A phenylalanine set in a loop is the only aromatic residue at the site examined here on the mRNA interferase MazF from Actinomycetes. The rest of the site combines charged loops, stretches of strand and the hydrophobic end of a helix.

The target sequence is: MTGDYGYSRGEVFRIKAPRDQRGHEQDGTRYAVIVQANHLLSLSTVLVAPTSTSSRETDFRPEVEVRGKTTRVLVEQTRAVDPGRLGESVGWLTGPEMAAVDQALKDVLGLP

The starting design, a helical minibinder of 65 residues, is: MSKKSKIRVKILKAILENAKKNPGLLSKKDIKEIKETVRKIKAGEMSDKEYQKKMVKILTIILNN

Here is the predicted structure of the unmutated complex.
């Protein structure tokens, strides 16, 4: 029963700017990939990894296609967001793309 | 350095770069601790478990920002 909470792991969303936050605005990042485990989507926040087309290429930033454009998943910037910040759903990572994100997460966390 | 250690140094440097571009993401104390972690990795002084513990701490700070 994926989708009970309106989003699933591997789904790509446009991210809304936080309302009325001072000193912590996240301008410049427009899309993010859900990386939260599907069985944990009932939690009050959701883990996302932002994407950026202008980011420097490196081993732990998998290249993926979003809206027909190549971008990079900034796995080292994974963060929790309020689900109300999830805007338009713009697609899904492919199985291979998500596997690359999984490996990058392992590298960031130091897992085997 | 091992391949694993090289990628870990790159990850930590990317986190420091992001903190430089986003003042307030990490405190000066946090930045100093990350730089010390980089030094330890380069010197071969950090186990996998120590790295994992450090990364949980760093990412918890970023997650709450």
């Amino acid at each position: 029963m994926t989708g009970d909470y309106g989003y699933s792991r591997g789904e790509v969303f446009r991210i809304k700017a936080p309302r009325d936050q001072r000193g912590h605005e996240q301008d410049g990042t427009r899309y993010a990939v859900i990386v939260q485990a599907n069985h944990l989507l009932s939690l009050s926040t959701v883990l996302v990894a932002p994407t950026s087309t202008s980011s420097r290429e490196t081993d732990f930033r998998p290249e993926v296609e979003v809206r027909g454009k190549t971008t990079r998943v900034l796995v080292e910037q994974t963060r929790a967001v309020d689900p109300g910040r999830l805007g338009e759903s713009v697609g899904w990572l492919t199985g291979p793309e998500m596997a690359a994100v999984d490996q990058a997460l392992k590298d960031v966390l130091g897992l085997p | 350095m091992s391949k694993k250690s090289k990628i870990r140094v790159k990850i930590l440097k990317a986190i420091l770069e992001n903190a430089k571009k986003n003042p307030g993401l990490l405190s000066k104390k946090d930045i100093k601790e990350i730089k010390e972690t980089v030094r330890k990795i380069k010197a071969g002084e950090m186990s996998d478990k120590e790295y994992q513990k450090k990364m949980v701490k760093i990412l918890t700070i970023i997650l709450n920002n």

All structures, and all judgements of whether binding rises, falls or holds, are computed rather than measured.

Initially, the binder's first helix lies against target Phe60 and Glu76, its third helix meets target Val108 to Gly110, and its C-terminal loop reaches target Arg79 and Ala80. Each trial modifies the current lead, beginning with this design.

A14G/M55F, when placed in the starting design, shifts predicted binding very unfavorably. Binder Ala14 rests against target Phe60 and Glu76, and binder Met55 against target Val108, but the variant has no reliable pose. Glycine may loosen the first helix and phenylalanine may crowd the third, though their effects cannot be separated.

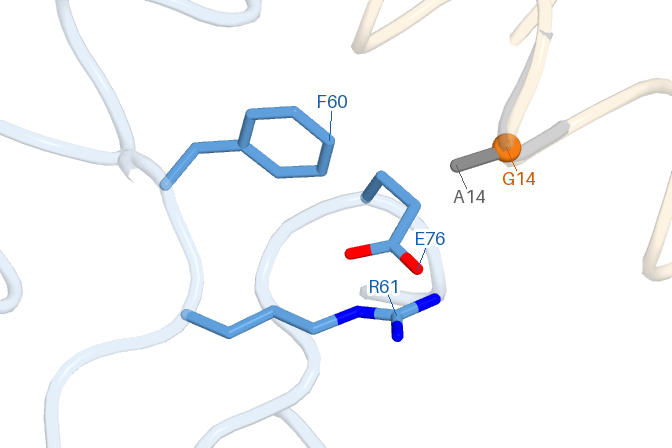
A14G, overlaid on the earlier pose near target Phe60, Arg61 and Glu76, with the old side chain gray, the new orange and target residues blue. The close-ups each come from a single predicted structure, whose polar contacts are dashed; the description keeps to bonds found in a majority of the models.

Once E17N/N18K is introduced, the modelled interaction weakens greatly. In the first helix, Glu17 forms a salt bridge with target Arg56 and Asn18 contacts target Gln77. The variant cannot be placed with confidence, perhaps because losing an acid and gaining a base suits this arginine-bearing surface poorly.

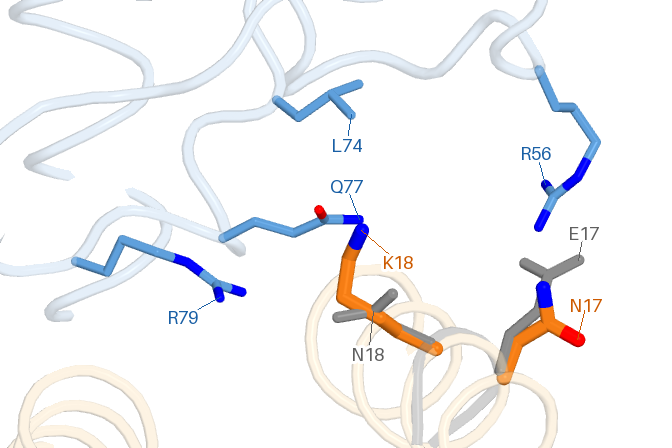
E17N/N18K, overlaid on the earlier pose near target Arg56, Gln77 and Arg79.

For the I61K/I62V variant, the interface is predicted to bind better, and it becomes the current lead. In the binder's terminal loop, position 61 has no lasting target contact before or after, while position 62 goes from grazing target Thr78 and Arg79 to grazing only Arg79. These contacts do not explain the gain.

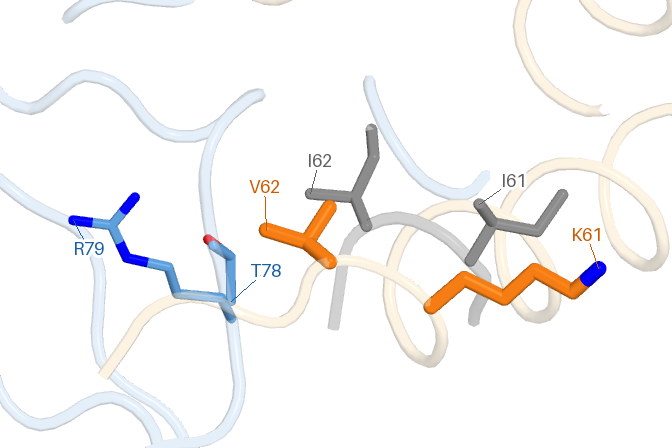
I61K/I62V with target Thr78 and Arg79.

M55I, when placed in the current lead, sharply lowers predicted binding. The methionine lies against target Val108, whereas isoleucine yields no dependable pose. A side chain branched close to the helix backbone may fit poorly where a flexible one lay.

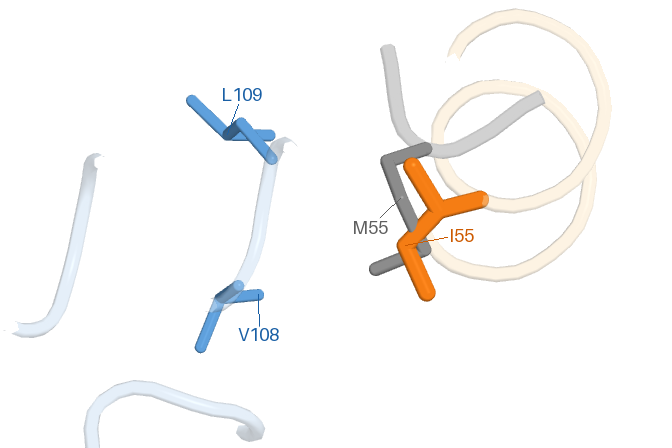
M55I with target Val108 and Leu109.

Once L59V is introduced, the computed interaction weakens severely. Leu59 of the third helix packs against target Leu109, and with valine the binder's placement becomes uncertain. The shorter side chain probably fails to reach this hydrophobic partner.

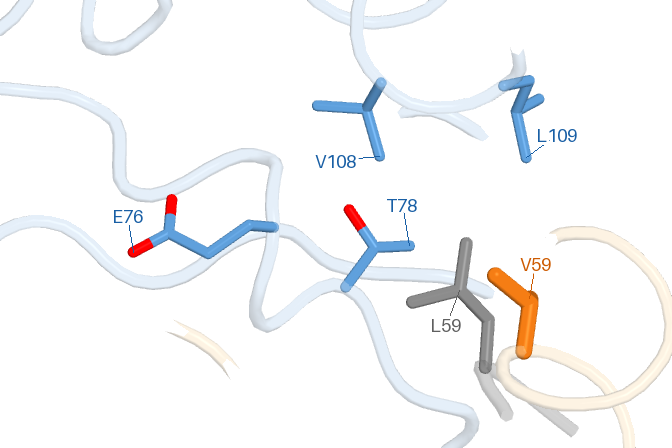
L59V with target Glu76, Thr78, Val108 and Leu109.

For the E17I variant, the interface is expected to bind far worse, and no credible pose emerges. Isoleucine cannot replace the salt bridge from binder Glu17 to target Arg56, which suggests that this charge pair helps anchor the first helix.

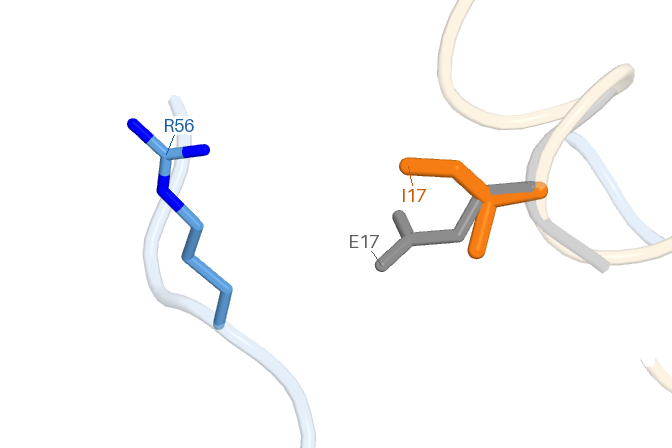
E17I with target Arg56.

L63A, when placed in the current lead, shifts predicted binding very favorably and is carried forward. Binder Leu63 by now only brushes target Ala80, whereas alanine packs against target Arg79 and forms a backbone-to-backbone hydrogen bond with Ala80. Binder Leu59 also gains contact with target Val108. The smaller side chain plausibly lets the loop approach the target strand closely enough for their backbones to pair.

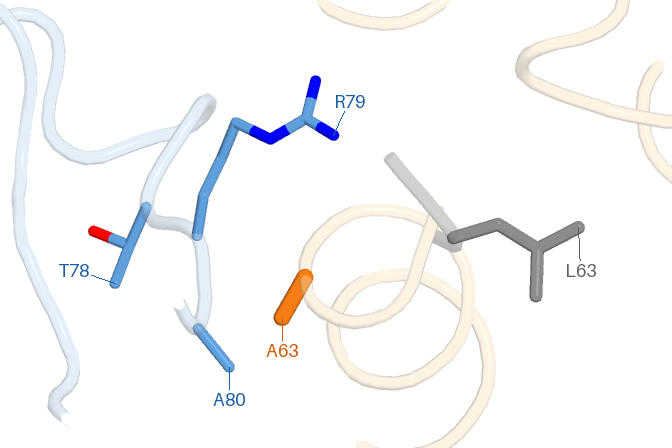
L63A with target Thr78, Arg79 and Ala80, the old binder overlaid on the new pose.

Once K10L/N18E is introduced, the predicted interaction weakens greatly, leaving no trustworthy pose. The changes remove the salt bridge from binder Lys10 to target Asp59 and replace the amide beside target Gln77 with an acid. Either could be responsible, since both make the first helix more negative near acidic target residues.

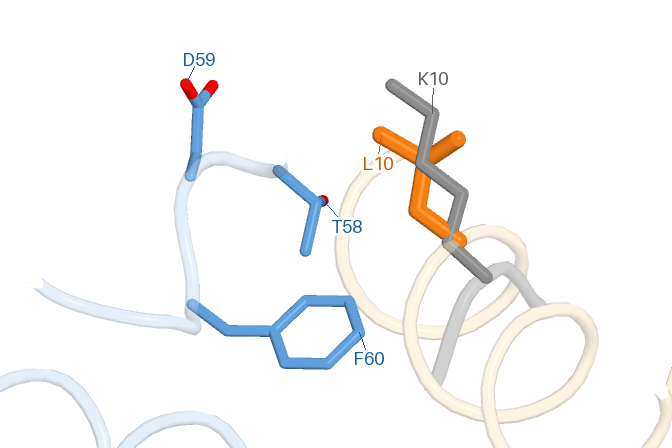
K10L with target Thr58, Asp59 and Phe60.

For the V62K variant, the modelled interface binds better, making it the current lead. The valine only skims target residues 76 to 79, while the lysine lies against target Thr45 and the pose shifts. Binder Asn18 gains a hydrogen bond to target Gln77, and binder Gln52 and Met55 gain packing against target Leu111 and Leu109, respectively. The benefit may therefore come from reseating the whole binder.

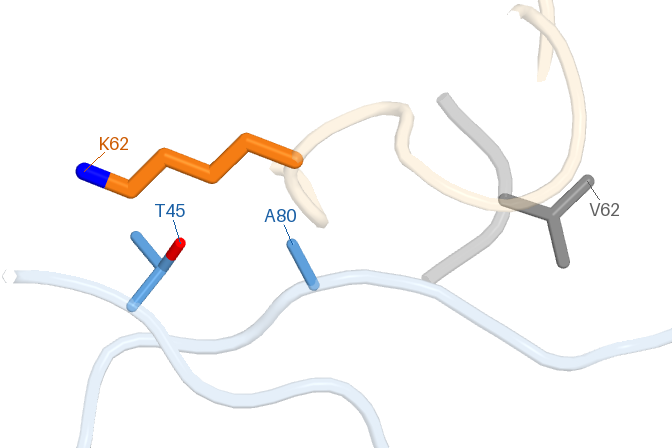
V62K with target Thr45 and Ala80, the old binder overlaid on the new pose.

M55Y, when placed in the current lead, greatly reduces predicted binding. Methionine now contacts target Val108 and Leu109, but tyrosine gives no reliable arrangement. A rigid ring is probably too bulky for this space.

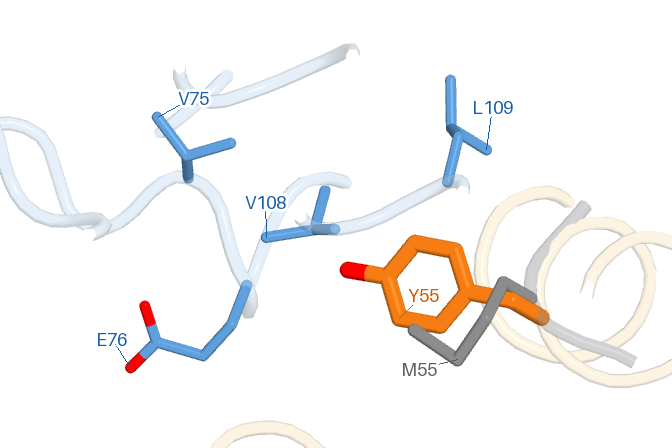
M55Y with target Val75, Glu76, Val108 and Leu109.

Once N18H/I58Y is introduced, the computed interaction weakens steeply and the pose becomes uncertain. Beforehand, binder Asn18 hydrogen-bonds to target Gln77, and Ile58 of the third helix scarcely meets target Thr78. Either new ring might disturb the fit.

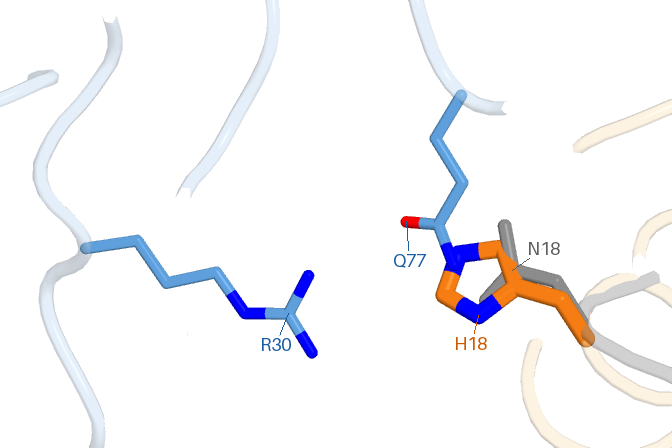
N18H, overlaid on the earlier pose near target Arg30 and Gln77.

For the Q52E variant, the interface is predicted to bind worse. Glutamate keeps this third-helix position against target Leu111 but loses both the packing with target Gly110 and the hydrogen bond to its backbone. Binder Ala63 also leaves target Arg79. A likely reason is that the glutamine amide can donate a hydrogen bond, which a carboxylate cannot.

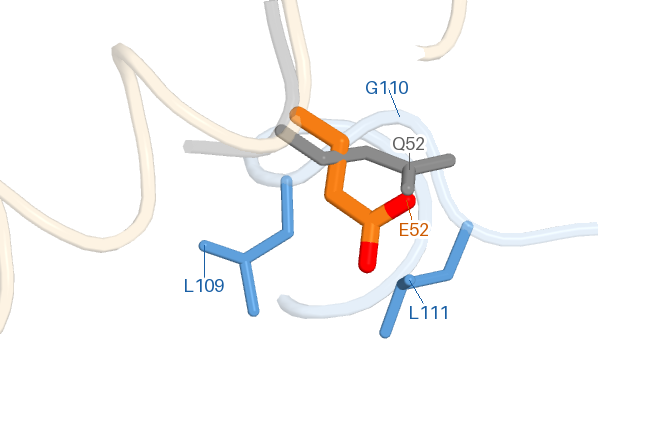
Q52E with target Leu109, Gly110 and Leu111.

N18D, when placed in the current lead, shifts modelled binding unfavorably. Aspartate retains the hydrogen bond and packing with target Gln77 and adds a salt bridge to target Arg61, but it also sits near target Glu76. Repulsion between the acids may outweigh the new charge pair.

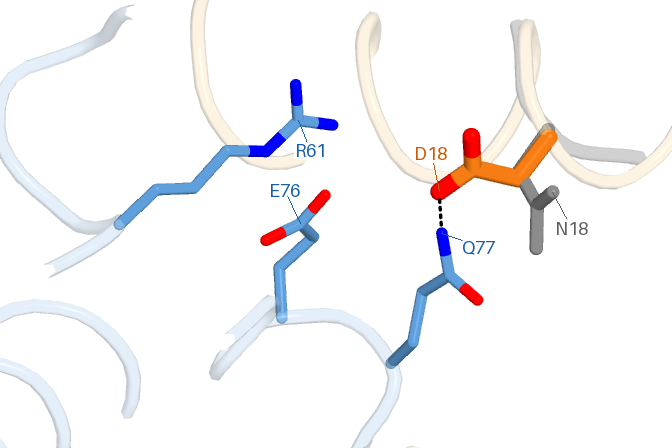
N18D with target Arg61, Glu76 and Gln77.

Once L25Y is introduced, the predicted interaction persists essentially unaltered, and the change is not kept. Leucine in this binder loop hardly reaches target Arg79, whereas tyrosine packs against it and makes a backbone hydrogen bond. Binder Lys61 and Lys62 also gain backbone hydrogen bonds to that arginine, but binder Ala63 loses its packing there, so the gains and the loss may cancel.

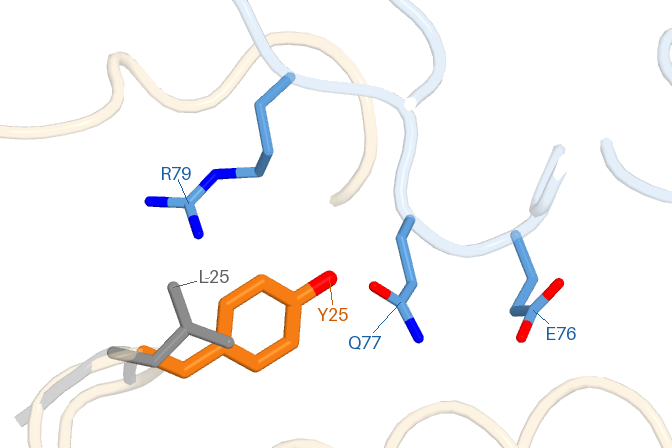
L25Y with target Glu76, Gln77 and Arg79.

For the I11L/V56M variant, the computed interface binds far worse. Binder position 11 keeps target Phe60 and Val108 and adds Glu76, while binder position 56 goes from a glancing touch to packing against target Leu109. Binder Leu59 gains target Glu76, but binder Lys10 loses target Phe60 and binder Met55 loses target Val108. The new contacts appear to displace more valuable ones, although neither change is tested alone.

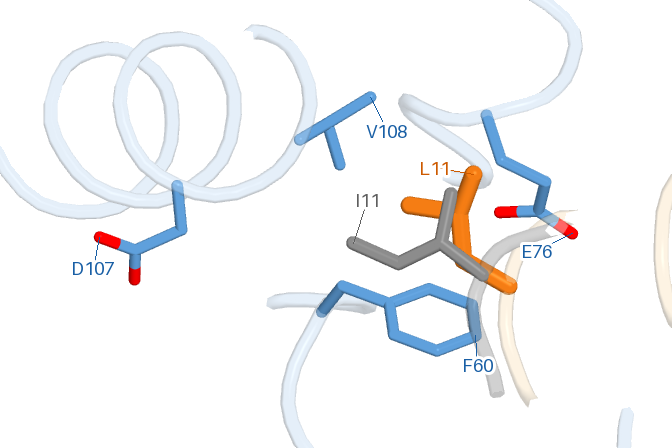
I11L with target Phe60, Glu76, Asp107 and Val108.

Y51V, when placed in the current lead, sharply lowers predicted binding and leaves no dependable pose. This third-helix tyrosine hydrogen-bonds to the backbone of target Val108 and covers target Leu109 and Gly110. Valine presumably lacks both the reach and the hydroxyl needed there.

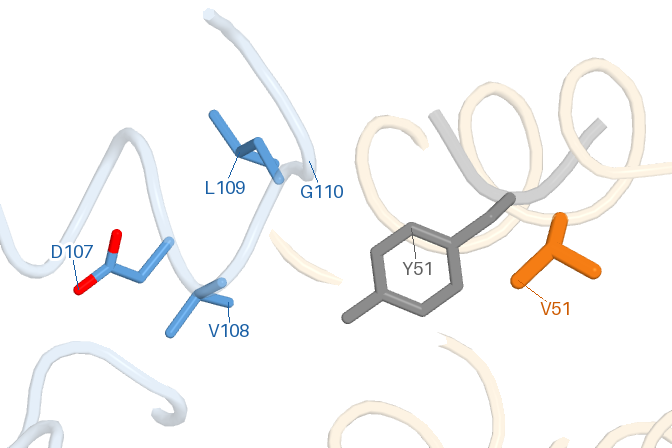
Y51V with target Asp107, Val108, Leu109 and Gly110.

Once M55Q is introduced, the modelled interaction stays about the same, and the current lead keeps methionine. Glutamine still packs against target Leu109 and exchanges packing with target Val108 for a hydrogen bond to its backbone. At target Arg79, binder Lys62 gains a backbone hydrogen bond and binder Ala63 loses contact. Slender shape thus seems to matter more than hydrophobicity at position 55.

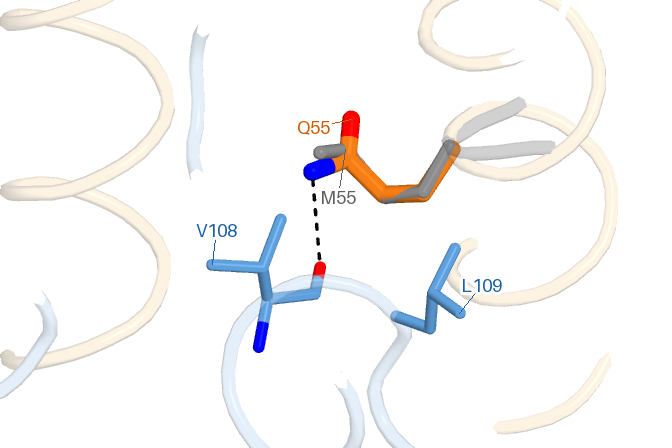
M55Q with target Val108 and Leu109.

For the M55W/L59M variant, the interface is expected to bind far worse. Tryptophan keeps target Val108 and Leu109 and adds Glu76, while binder position 59 keeps target Thr78 and Leu109 but loses Val108. Both the ring's bulk and the lost packing could contribute.

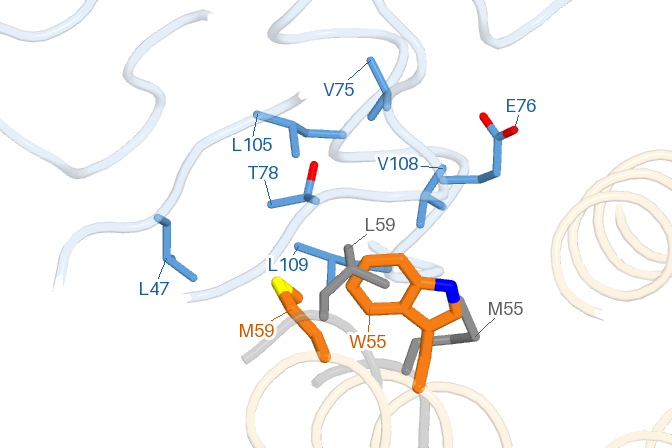
M55W/L59M with target residues including Glu76, Thr78, Val108 and Leu109.

The best design overall carries I61K/I62K/L63A and is predicted to bind far better than the start, with a confidently modelled interface.

Its sequence is: MSKKSKIRVKILKAILENAKKNPGLLSKKDIKEIKETVRKIKAGEMSDKEYQKKMVKILTKKANN

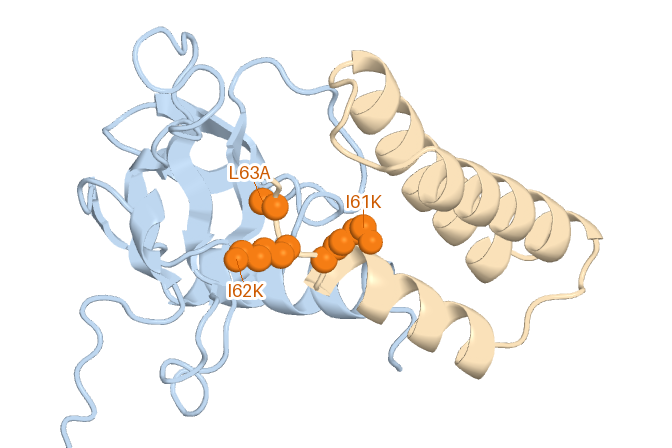
The final complex, with the target pale blue, the binder pale orange and side chains that differ from the start as orange spheres.

The predictions favor a binder whose third helix covers target Val108 to Leu111 with a tyrosine at 51, a neutral amide at 52, an unbranched methionine or glutamine at 55 and a leucine at 59. In the first helix, they favor retaining Lys10, Ile11 and Ala14 against target Phe60, although none of these is changed alone, along with an acid at 17 for target Arg56 and asparagine at 18 for target Gln77. In the terminal loop, where all the gains arise, they favor lysine at 62 against target Thr45 and a small residue at 63, with the backbones of binder residues 61 and 63 bonding to target Ala80. They disfavor rings or β-branching at binder position 55, shortening at 51 or 59, loss of the acid at 17, and new acids at 18 or 52.